Engineer: One lysine on a helix of MarR, the multiple antibiotic resistance protein from Eubacteriales, faces a whole row of backbone groups in my antibody Fv. These are the sequences.

Target: MNDFDNSLGYLLNIAAAINKNALFSVLAPYEITPEQFTLLTKIYTSSNGKTQRQLANETYKDEANTTRILKKLELKGYVEKLPGTKDKRNNFVFITEKGMGLIKILKPLVTDYRKSILKNLSEEEIKNMKAILKKLIEN

Starting Fv: VH: QVQLVQSGAEVKKPGASVKVSCKASGYDEKLAILHWVRQAPGQGLEWMGEIILPINHKNYNEKFNTRVTMTRDTSTSTVYMELSSLRSEDTAVYYCVLEDLSPEKYAAGYWGQGTTVTVSS VL: DIQLTQSPSFLSASVGDRVTITCSASTSVPNFEWYQQKPGKAPKLLIYTASKLYSGVPSRFSGSGSGTEFTLTISSLQPEDFATYYCHQMGIDTYTFGQGTKLEIK

Modelled complex:
């Protein structure tokens, strides 16, 4: 075991990779990637829709990658692009009825998975970890 | 083609239970949600709850949460809605309604023919 | 919980009239549907996603609106259009119908 194996940067990367791989396994039967699921969760919470730039910012990805993921979701019928209700010069991404239904299926599955990976942590440890991670994300 | 066929009309006394069936076919089992909606005479449409078919997960309207139970028999492709402790105000037509999430189908518009339940002394 | 309020609750109109029914949601909703129901029959889908015509629905029916305010319009009323109309929305934790609008012949 070397010093890099216990570094914060290495531990964050390994925890993120483990989390993503396990989430991928939960989502695979529905032909949805973790990135597609994450983007869908950002879209469904907004009744007024979101622009591709807003979605890229909220997922910490560039606009080109975000466009690629959105196209896959659009082809599957889970999202659509429409002119904005207040800003008709910009297109907004909206969740469809099918996308909303897919979230109903996936949300319990992901919730159960997240409980299982956190079972060795107390509620206080989870609370503190969230607070620490939010500080890192804002930095 | 999505098809929903419900069980026949029922007459019950107050305090009894009723179990309505809905046989569903022509949908993608991995991508479907089945709802129950009722309509009292001269009244509007009231959602009772849902069963998320691929994961067998149930969400009930809080109004009915202690009286309604939804179950599934996968061998017959049939969903059941059971309403207990019946009251006269439970007299209604009960519909099953399918939500189909597959890309090539409409998400909505799939209704059973309805099952009339009459609660009278 | 989301509430949908239709206006009017009753509407009397003649064949050939233009009819508009409104539905107000208590909070902004992304998905919206309109149903037609005739006595003794299950509701039939007319409009989905607020403005898209369901298969086989005549083009005299149209829907519009977004956010909290939605409308159903029948451009030239026909005899078979006398029915009750319901607005409907669905979300993660919500599945709600309006109280209905009964459209009667004048």
């Amino acid at each position: 075991m070397n010093d890099f194996d216990n570094s914060l940067g290495y531990l964050l990367n390994i925890a993120a990779a483990i989390n993503k791989n396990a989430l991928f396994s939960v989502l695979a039967p529905y032909e949805i990637t973790p990135e597609q699921f994450t983007l869908l969760t950002k879209i469904y919470t907004s009744s007024n829709g979101k622009t591709q730039r807003q979605l890229a910012n909220e997922t910490y990805k560039d606009e080109a990658n975000t466009t690629r993921i959105l196209k896959k979701l659009e082809l599957k019928g889970y999202v659509e692009k429409l002119p904005g209700t207040k800003d008709k010069r910009n297109n907004f991404v909206f969740i469809t009825e099918k996308g909303m239904g897919l979230i109903k299926i996936l949300k319990p599955l992901v919730t159960d998975y997240r409980k299982s990976i956190l079972k060795n942590l107390s509620e206080e440890e989870i609370k503190n970890m969230k607070a620490i991670l939010k500080k890192l994300i804002e930095n | 083609q999505v098809q929903l066929v419900q069980s026949g009309a029922e007459v019950k006394k107050p305090g009894a239970s009723v179990k309505v069936s809905c046989k569903a076919s022509g949908y993608d089992e991995k991508l479907a949600i089945l709802h129950w909606v009722r309509q009292a005479p001269g009244q509007g449409l009231e959602w009772m709850g849902e069963i998320i078919l691929p994961i067998n997960h149930k969400n009930y309207n809080e109004k009915f949460n202690t009286r309604v139970t939804m179950t599934r028999d996968t061998s017959t492709s049939t969903v059941y809605m059971e309403l207990s402790s019946l009251r006269s105000e439970d007299t209604a037509v009960y519909y099953c309604v399918l939500e189909d999430l597959s890309p090539e189908k409409y998400a909505a518009g799939y209704w059973g023919q309805g099952t009339t339940v009459t609660v009278s002394s | 919980d989301i509430q949908l309020t239709q206006s009017p609750s009753f509407l009397s109109a003649s064949v050939g009239d233009r009819v508009t029914i409104t539905c107000s949601a208590s909070t902004s909703v992304p998905n919206f549907e309109w149903y037609q129901q005739k006595p003794g029959k299950a509701p039939k889908l007319l409009i989905y996603t607020a403005s898209k015509l369901y298969s086989g629905v005549p083009s005299r029916f149209s829907g519009s609106g977004s956010g909290t305010e939605f409308t159903l319009t029948i451009s030239s009323l026909q005899p078979e259009d006398f029915a009750t109309y319901y607005c409907h929305q669905m979300g993660i934790d919500t599945y709600t119908f309006g109280q209905g609008t009964k459209l009667e012949i004048k």

Analyst: That is target K98, and the backbone belongs to CDR-H3. Numbering is sequential along each chain; binder residues are marked heavy or light, and the rest are the target's. Every structure and change in binding here is computed, not measured.

Engineer: Do heavy S102P and light S28L improve the fit?

Analyst: No, predicted binding worsens greatly. Originally, heavy S102 bonds to K98 through its backbone and light S28 hydrogen-bonds to S47. Leucine lacks that hydroxyl, but the variant has no reliable pose, so the cause is unclear. The starting design remains the current lead.

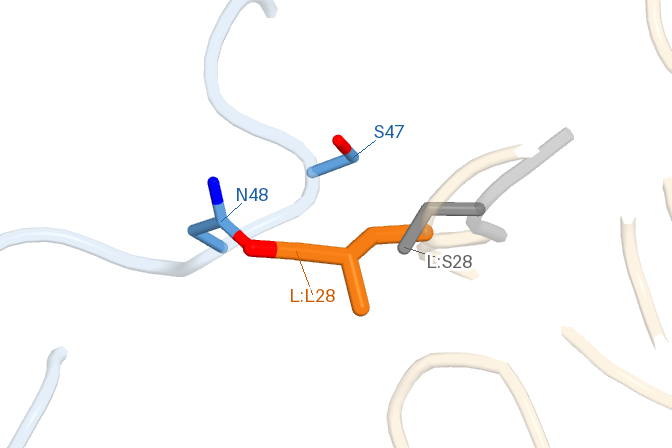
Light S28L beside target S47 and N48, with the old side chain gray, the new one orange and the target's residues blue. These views use one predicted model apiece and draw its polar contacts as dashes; some don't hold up in repeat predictions, and the text doesn't count them.

Engineer: Do heavy I33G and light N31Q weaken or strengthen binding?

Analyst: They weaken it sharply in the prediction. Heavy I33 rests against G101 and K104, and light N31 bonds to the E97 backbone. Glycine removes a packing surface and glutamine shifts the amide outward, though without a trustworthy pose neither can be singled out.

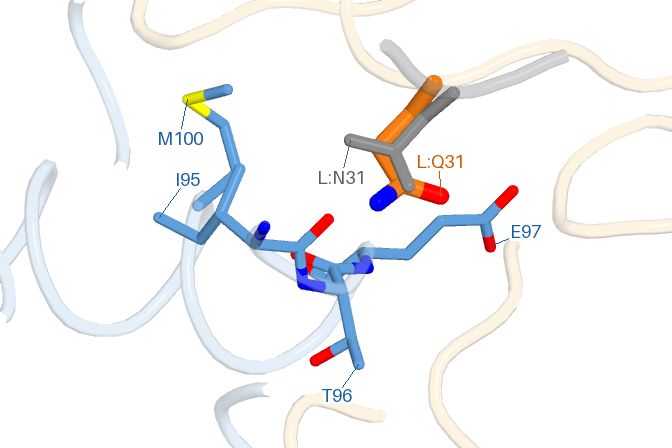
Light N31Q, overlaid on the earlier pose, near target T96, E97 and M100.

Engineer: Would heavy I55L compromise the hold?

Analyst: Unlikely; the hold is predicted to tighten. Both side chains cover the hydrophobic patch of I105, P108 and L109 from CDR-H2. Leucine's different branching may let the Fv settle better, since heavy I33 gains I105 and the light T49 backbone bonds to E97. This becomes the current lead.

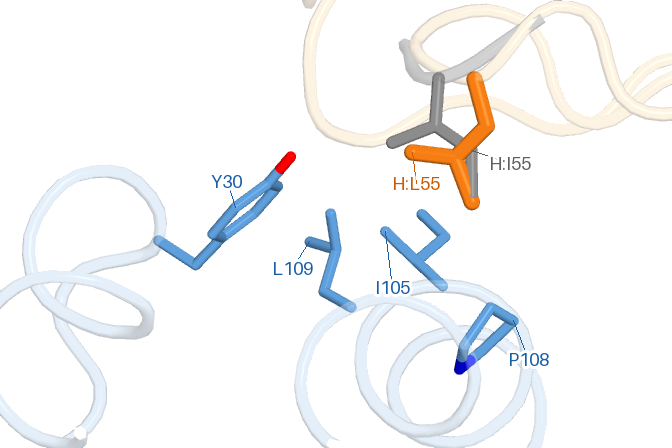
Heavy I55L against target I105, P108 and L109.

Engineer: Would ordering heavy E50L with light I92S give me a better binder?

Analyst: No, a much worse one is expected. Heavy position 50 loses its salt bridge to K104, and although heavy E99 picks one up, that apparently falls short. Light I92 nestles against Y44, M100, I103 and K104, whereas the small, polar serine only grazes that surface. Either loss could matter.

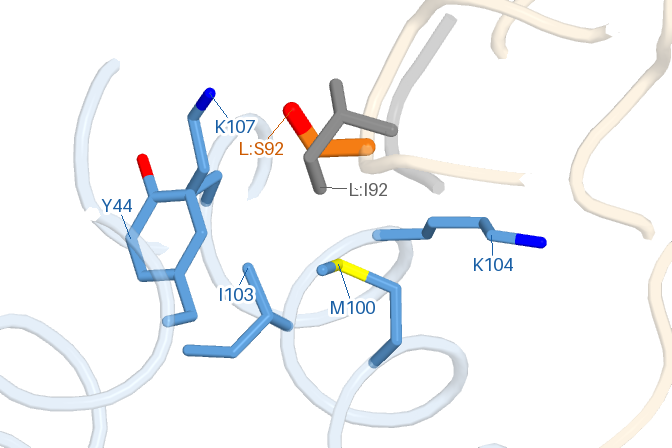
Light I92S facing target Y44, M100, I103 and K104.

Engineer: I'm planning heavy L101M, light E33Y and light Y48G. What happens to binding?

Analyst: Predicted binding falls steeply. Methionine keeps K98 and G101 but loses I105 and the backbone bond to Y78. Tyrosine still touches E97, without the like charge. Light Y48, in the framework, only brushes E97, so removing its ring may cost the antibody internal support.

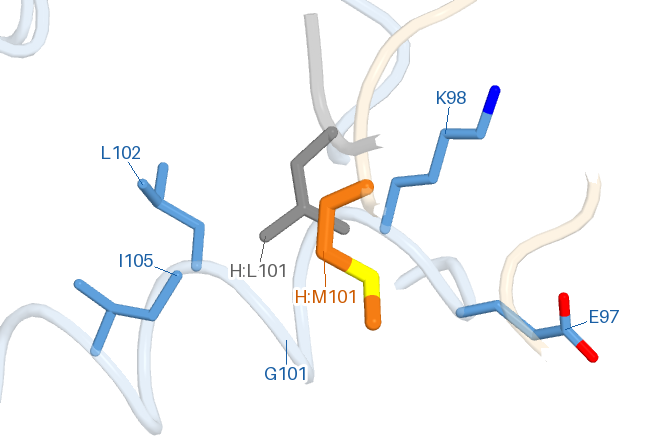
Heavy L101M near target K98, G101 and I105.

Engineer: Before I order heavy S102P, light N31S and light F32V, do they hurt binding?

Analyst: Yes, modelled binding suffers. Proline retains the backbone bond to K98, and serine adds a hydrogen bond to E97. However, the light F32 backbone bond to E97 disappears with valine, and heavy I52 and heavy P54 lose contacts. Those losses may outweigh the gain.

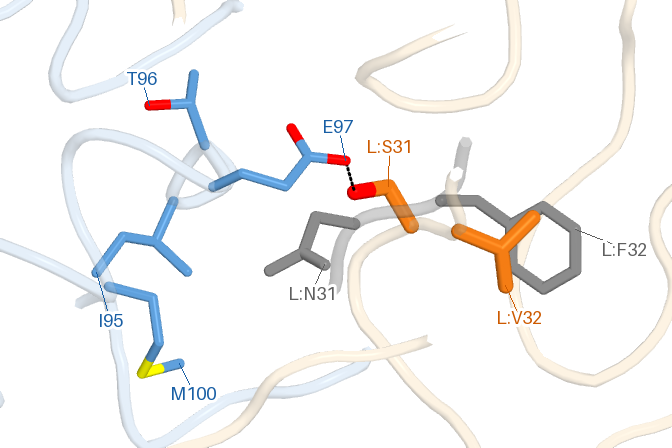
Light N31S and light F32V beside target T96, E97 and M100.

Engineer: Do light P30W and light I92V improve complementarity?

Analyst: No, computed binding worsens. Tryptophan keeps I95 and adds S47, while the shorter valine trades K104 for K107. Heavy L101 and heavy A107 lose their packing against K98, suggesting that changes on the light side disturb how the heavy chain sits.

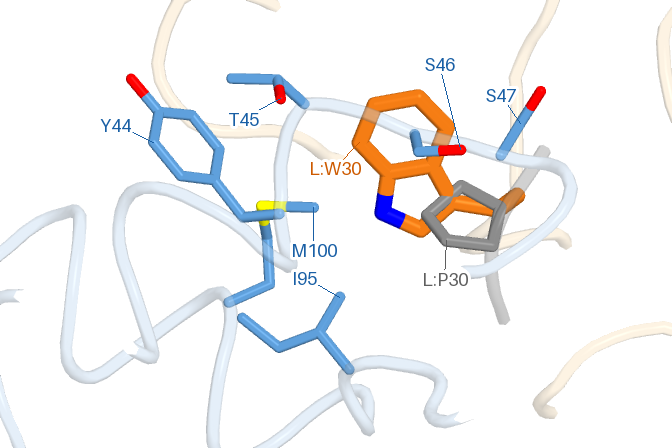
Light P30W near target S47 and I95.

Engineer: Do heavy P103G, light N31R and light M90D strengthen or weaken binding?

Analyst: They are predicted to weaken it. Arginine spreads across T96, E97 and M100, and aspartate exchanges packing on E97 for a salt bridge to K104. But glycine gives up proline's contact with K76 and its backbone bond to K98, perhaps because the loop becomes too flexible.

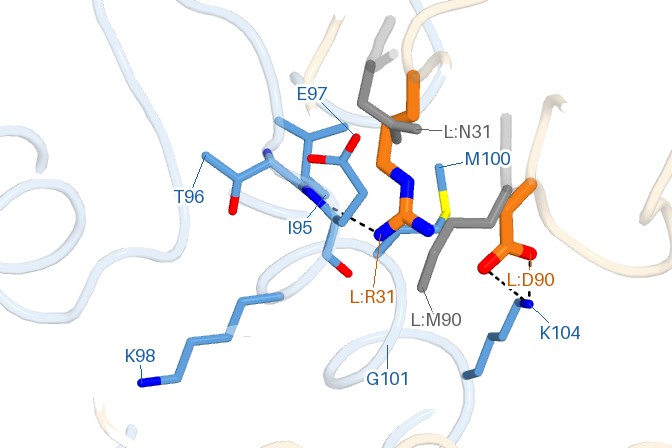
Light N31R and light M90D among target E97, M100 and K104.

Engineer: Would heavy D100E, heavy S102D and heavy P103L loosen the hold?

Analyst: Yes, severely, according to the prediction. Heavy D100 only skims K98, but the other two positions bond to it through their backbone. No dependable pose emerges. An added acid near a lysine sounds attractive, yet the loop's shape may matter more.

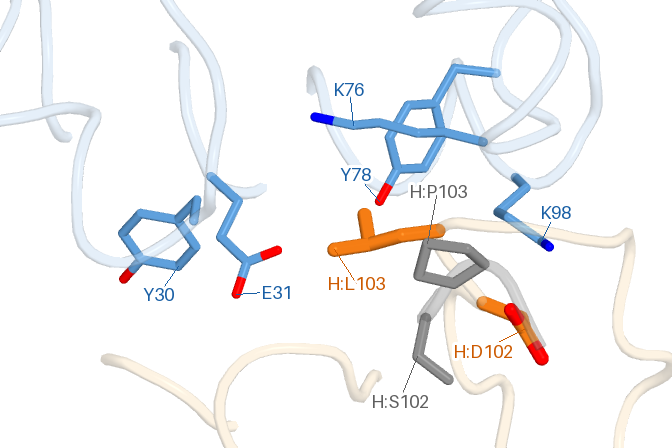
Heavy P103L and heavy S102D, overlaid on the earlier pose, near target K76, Y78 and K98.

Engineer: Would light N31R alone give me a better binder?

Analyst: No, a worse one is predicted. Like asparagine in the current lead, arginine simply lies against E97, and it forms no salt bridge. The contacts don't explain the decline.

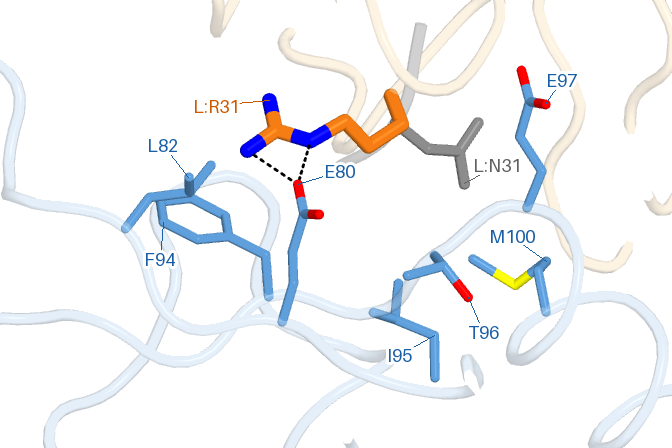
Light N31R near target T96, E97 and M100.

Engineer: What happens if I introduce light E33L?

Analyst: Predicted binding decreases. Leucine keeps the contact with E97 and removes a like-charge pairing, which ought to help. Glutamate may have a structural role that these contacts don't reveal.

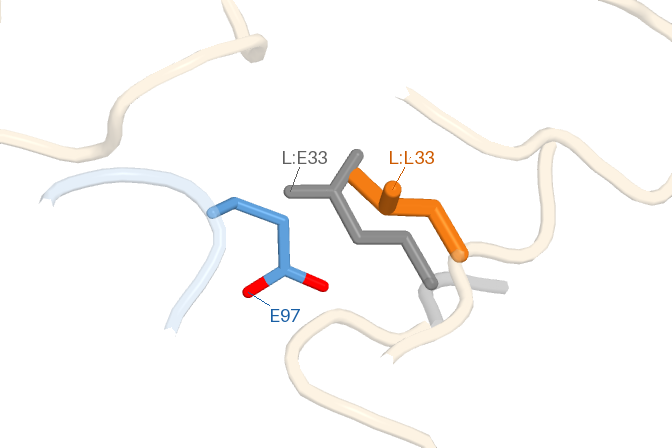
Light E33L beside target E97.

Engineer: Do heavy L101Y, heavy K105G and heavy Y106R hurt binding?

Analyst: No, they are predicted to help. Tyrosine's broad ring keeps K98, G101 and I105 and adds E97, though the backbone bond to Y78 goes. Glycine preserves the backbone bond to K98 while removing a positive charge near it. Neither residue at heavy 106 touches the target consistently. The credit can't be divided, and all three mutations enter the current lead.

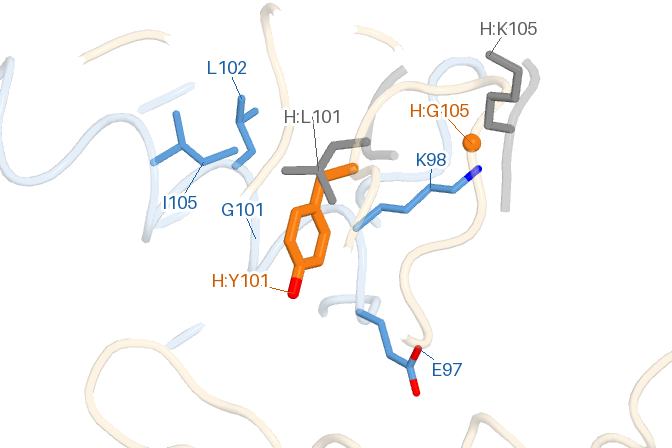
Heavy L101Y and heavy K105G around target E97, K98, G101 and I105.

Engineer: Do heavy S102G, heavy A107S and light G91N improve the fit?

Analyst: No, predicted binding is far poorer, with no convincing pose. In the current lead, heavy S102 bonds to K98, heavy A107 touches E97, and light G91 sits lightly against M100 and K104. A looser CDR-H3 or crowding by asparagine could be responsible.

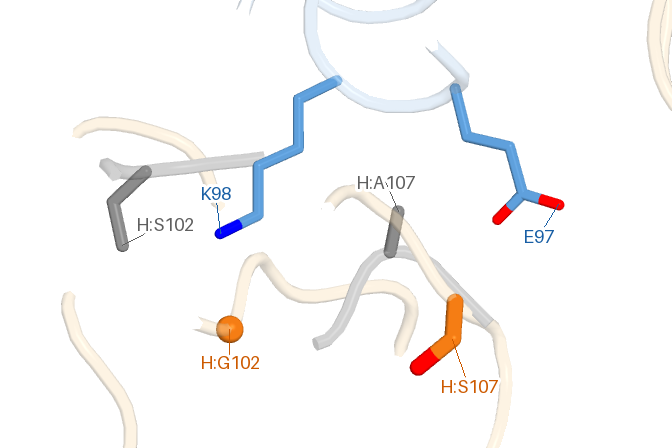
Heavy A107S and heavy S102G, overlaid on the earlier pose, near target E97 and K98.

Engineer: Do heavy Y101E and heavy G105Y weaken or strengthen binding?

Analyst: They weaken it drastically in the model. Glutamate replaces a packing ring with a charge near E97, and tyrosine adds bulk where the backbone meets K98. Both are plausible causes, but the pose is too uncertain to tell.

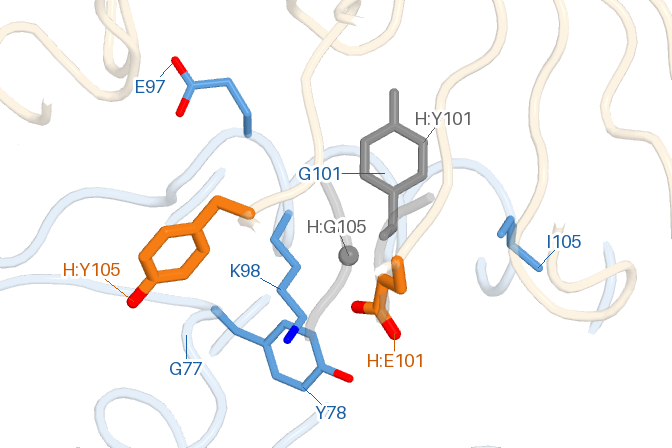
Heavy Y101E and heavy G105Y near target Y78, E97, K98 and I105.

Engineer: Would heavy S102R and light S28G compromise the hold?

Analyst: Unlikely; a tighter hold is expected. Arginine keeps the backbone bond to K98, and glycine, like serine, only grazes S47. Heavy K30 and heavy L31 gain Y30, and the latter also L102, while heavy Y101 loses E97 and I105. The benefit may come from this repositioning, and both mutations are carried forward.

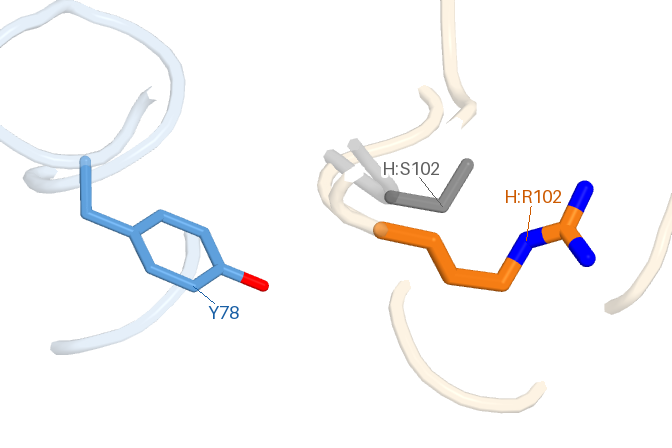
Heavy S102R near target Y78.

Engineer: Which design is best overall?

Analyst: The one from that step, combining heavy I55L, L101Y, S102R, K105G and Y106R with light S28G. Its predicted binding far exceeds the starting design's, and its modelled interface is confident.

Final Fv: VH: QVQLVQSGAEVKKPGASVKVSCKASGYDEKLAILHWVRQAPGQGLEWMGEIILPLNHKNYNEKFNTRVTMTRDTSTSTVYMELSSLRSEDTAVYYCVLEDYRPEGRAAGYWGQGTTVTVSS VL: DIQLTQSPSFLSASVGDRVTITCSASTGVPNFEWYQQKPGKAPKLLIYTASKLYSGVPSRFSGSGSGTEFTLTISSLQPEDFATYYCHQMGIDTYTFGQGTKLEIK

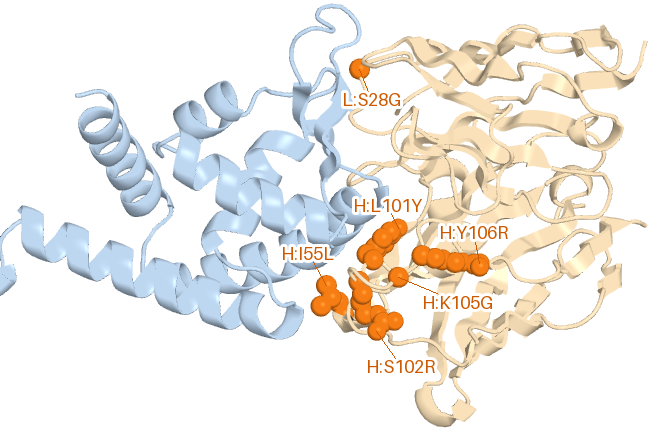
The final complex, with the target pale blue, the binder pale orange and the side chains changed from the start as orange spheres.

Engineer: So what does this target want?

Analyst: The predictions favor a CDR-H3 that meets K98 with backbone groups at heavy 102, 103 and 105. In the best design these are arginine, proline and glycine, with tyrosine packing at heavy 101. They also favor hydrophobic side chains at heavy 31, 33, 52 and 55 over the I105 and L109 patch, glutamate at heavy 50 opposite K104, and isoleucine at light 92 against Y44, M100 and I103.

Around E97, they favor keeping light N31, F32 and E33, since neither adding an opposite charge nor removing a like one helps. Avoid shrinking the hydrophobic contacts, adding acids to CDR-H3 or replacing heavy P103, though those warnings rest on combined mutations.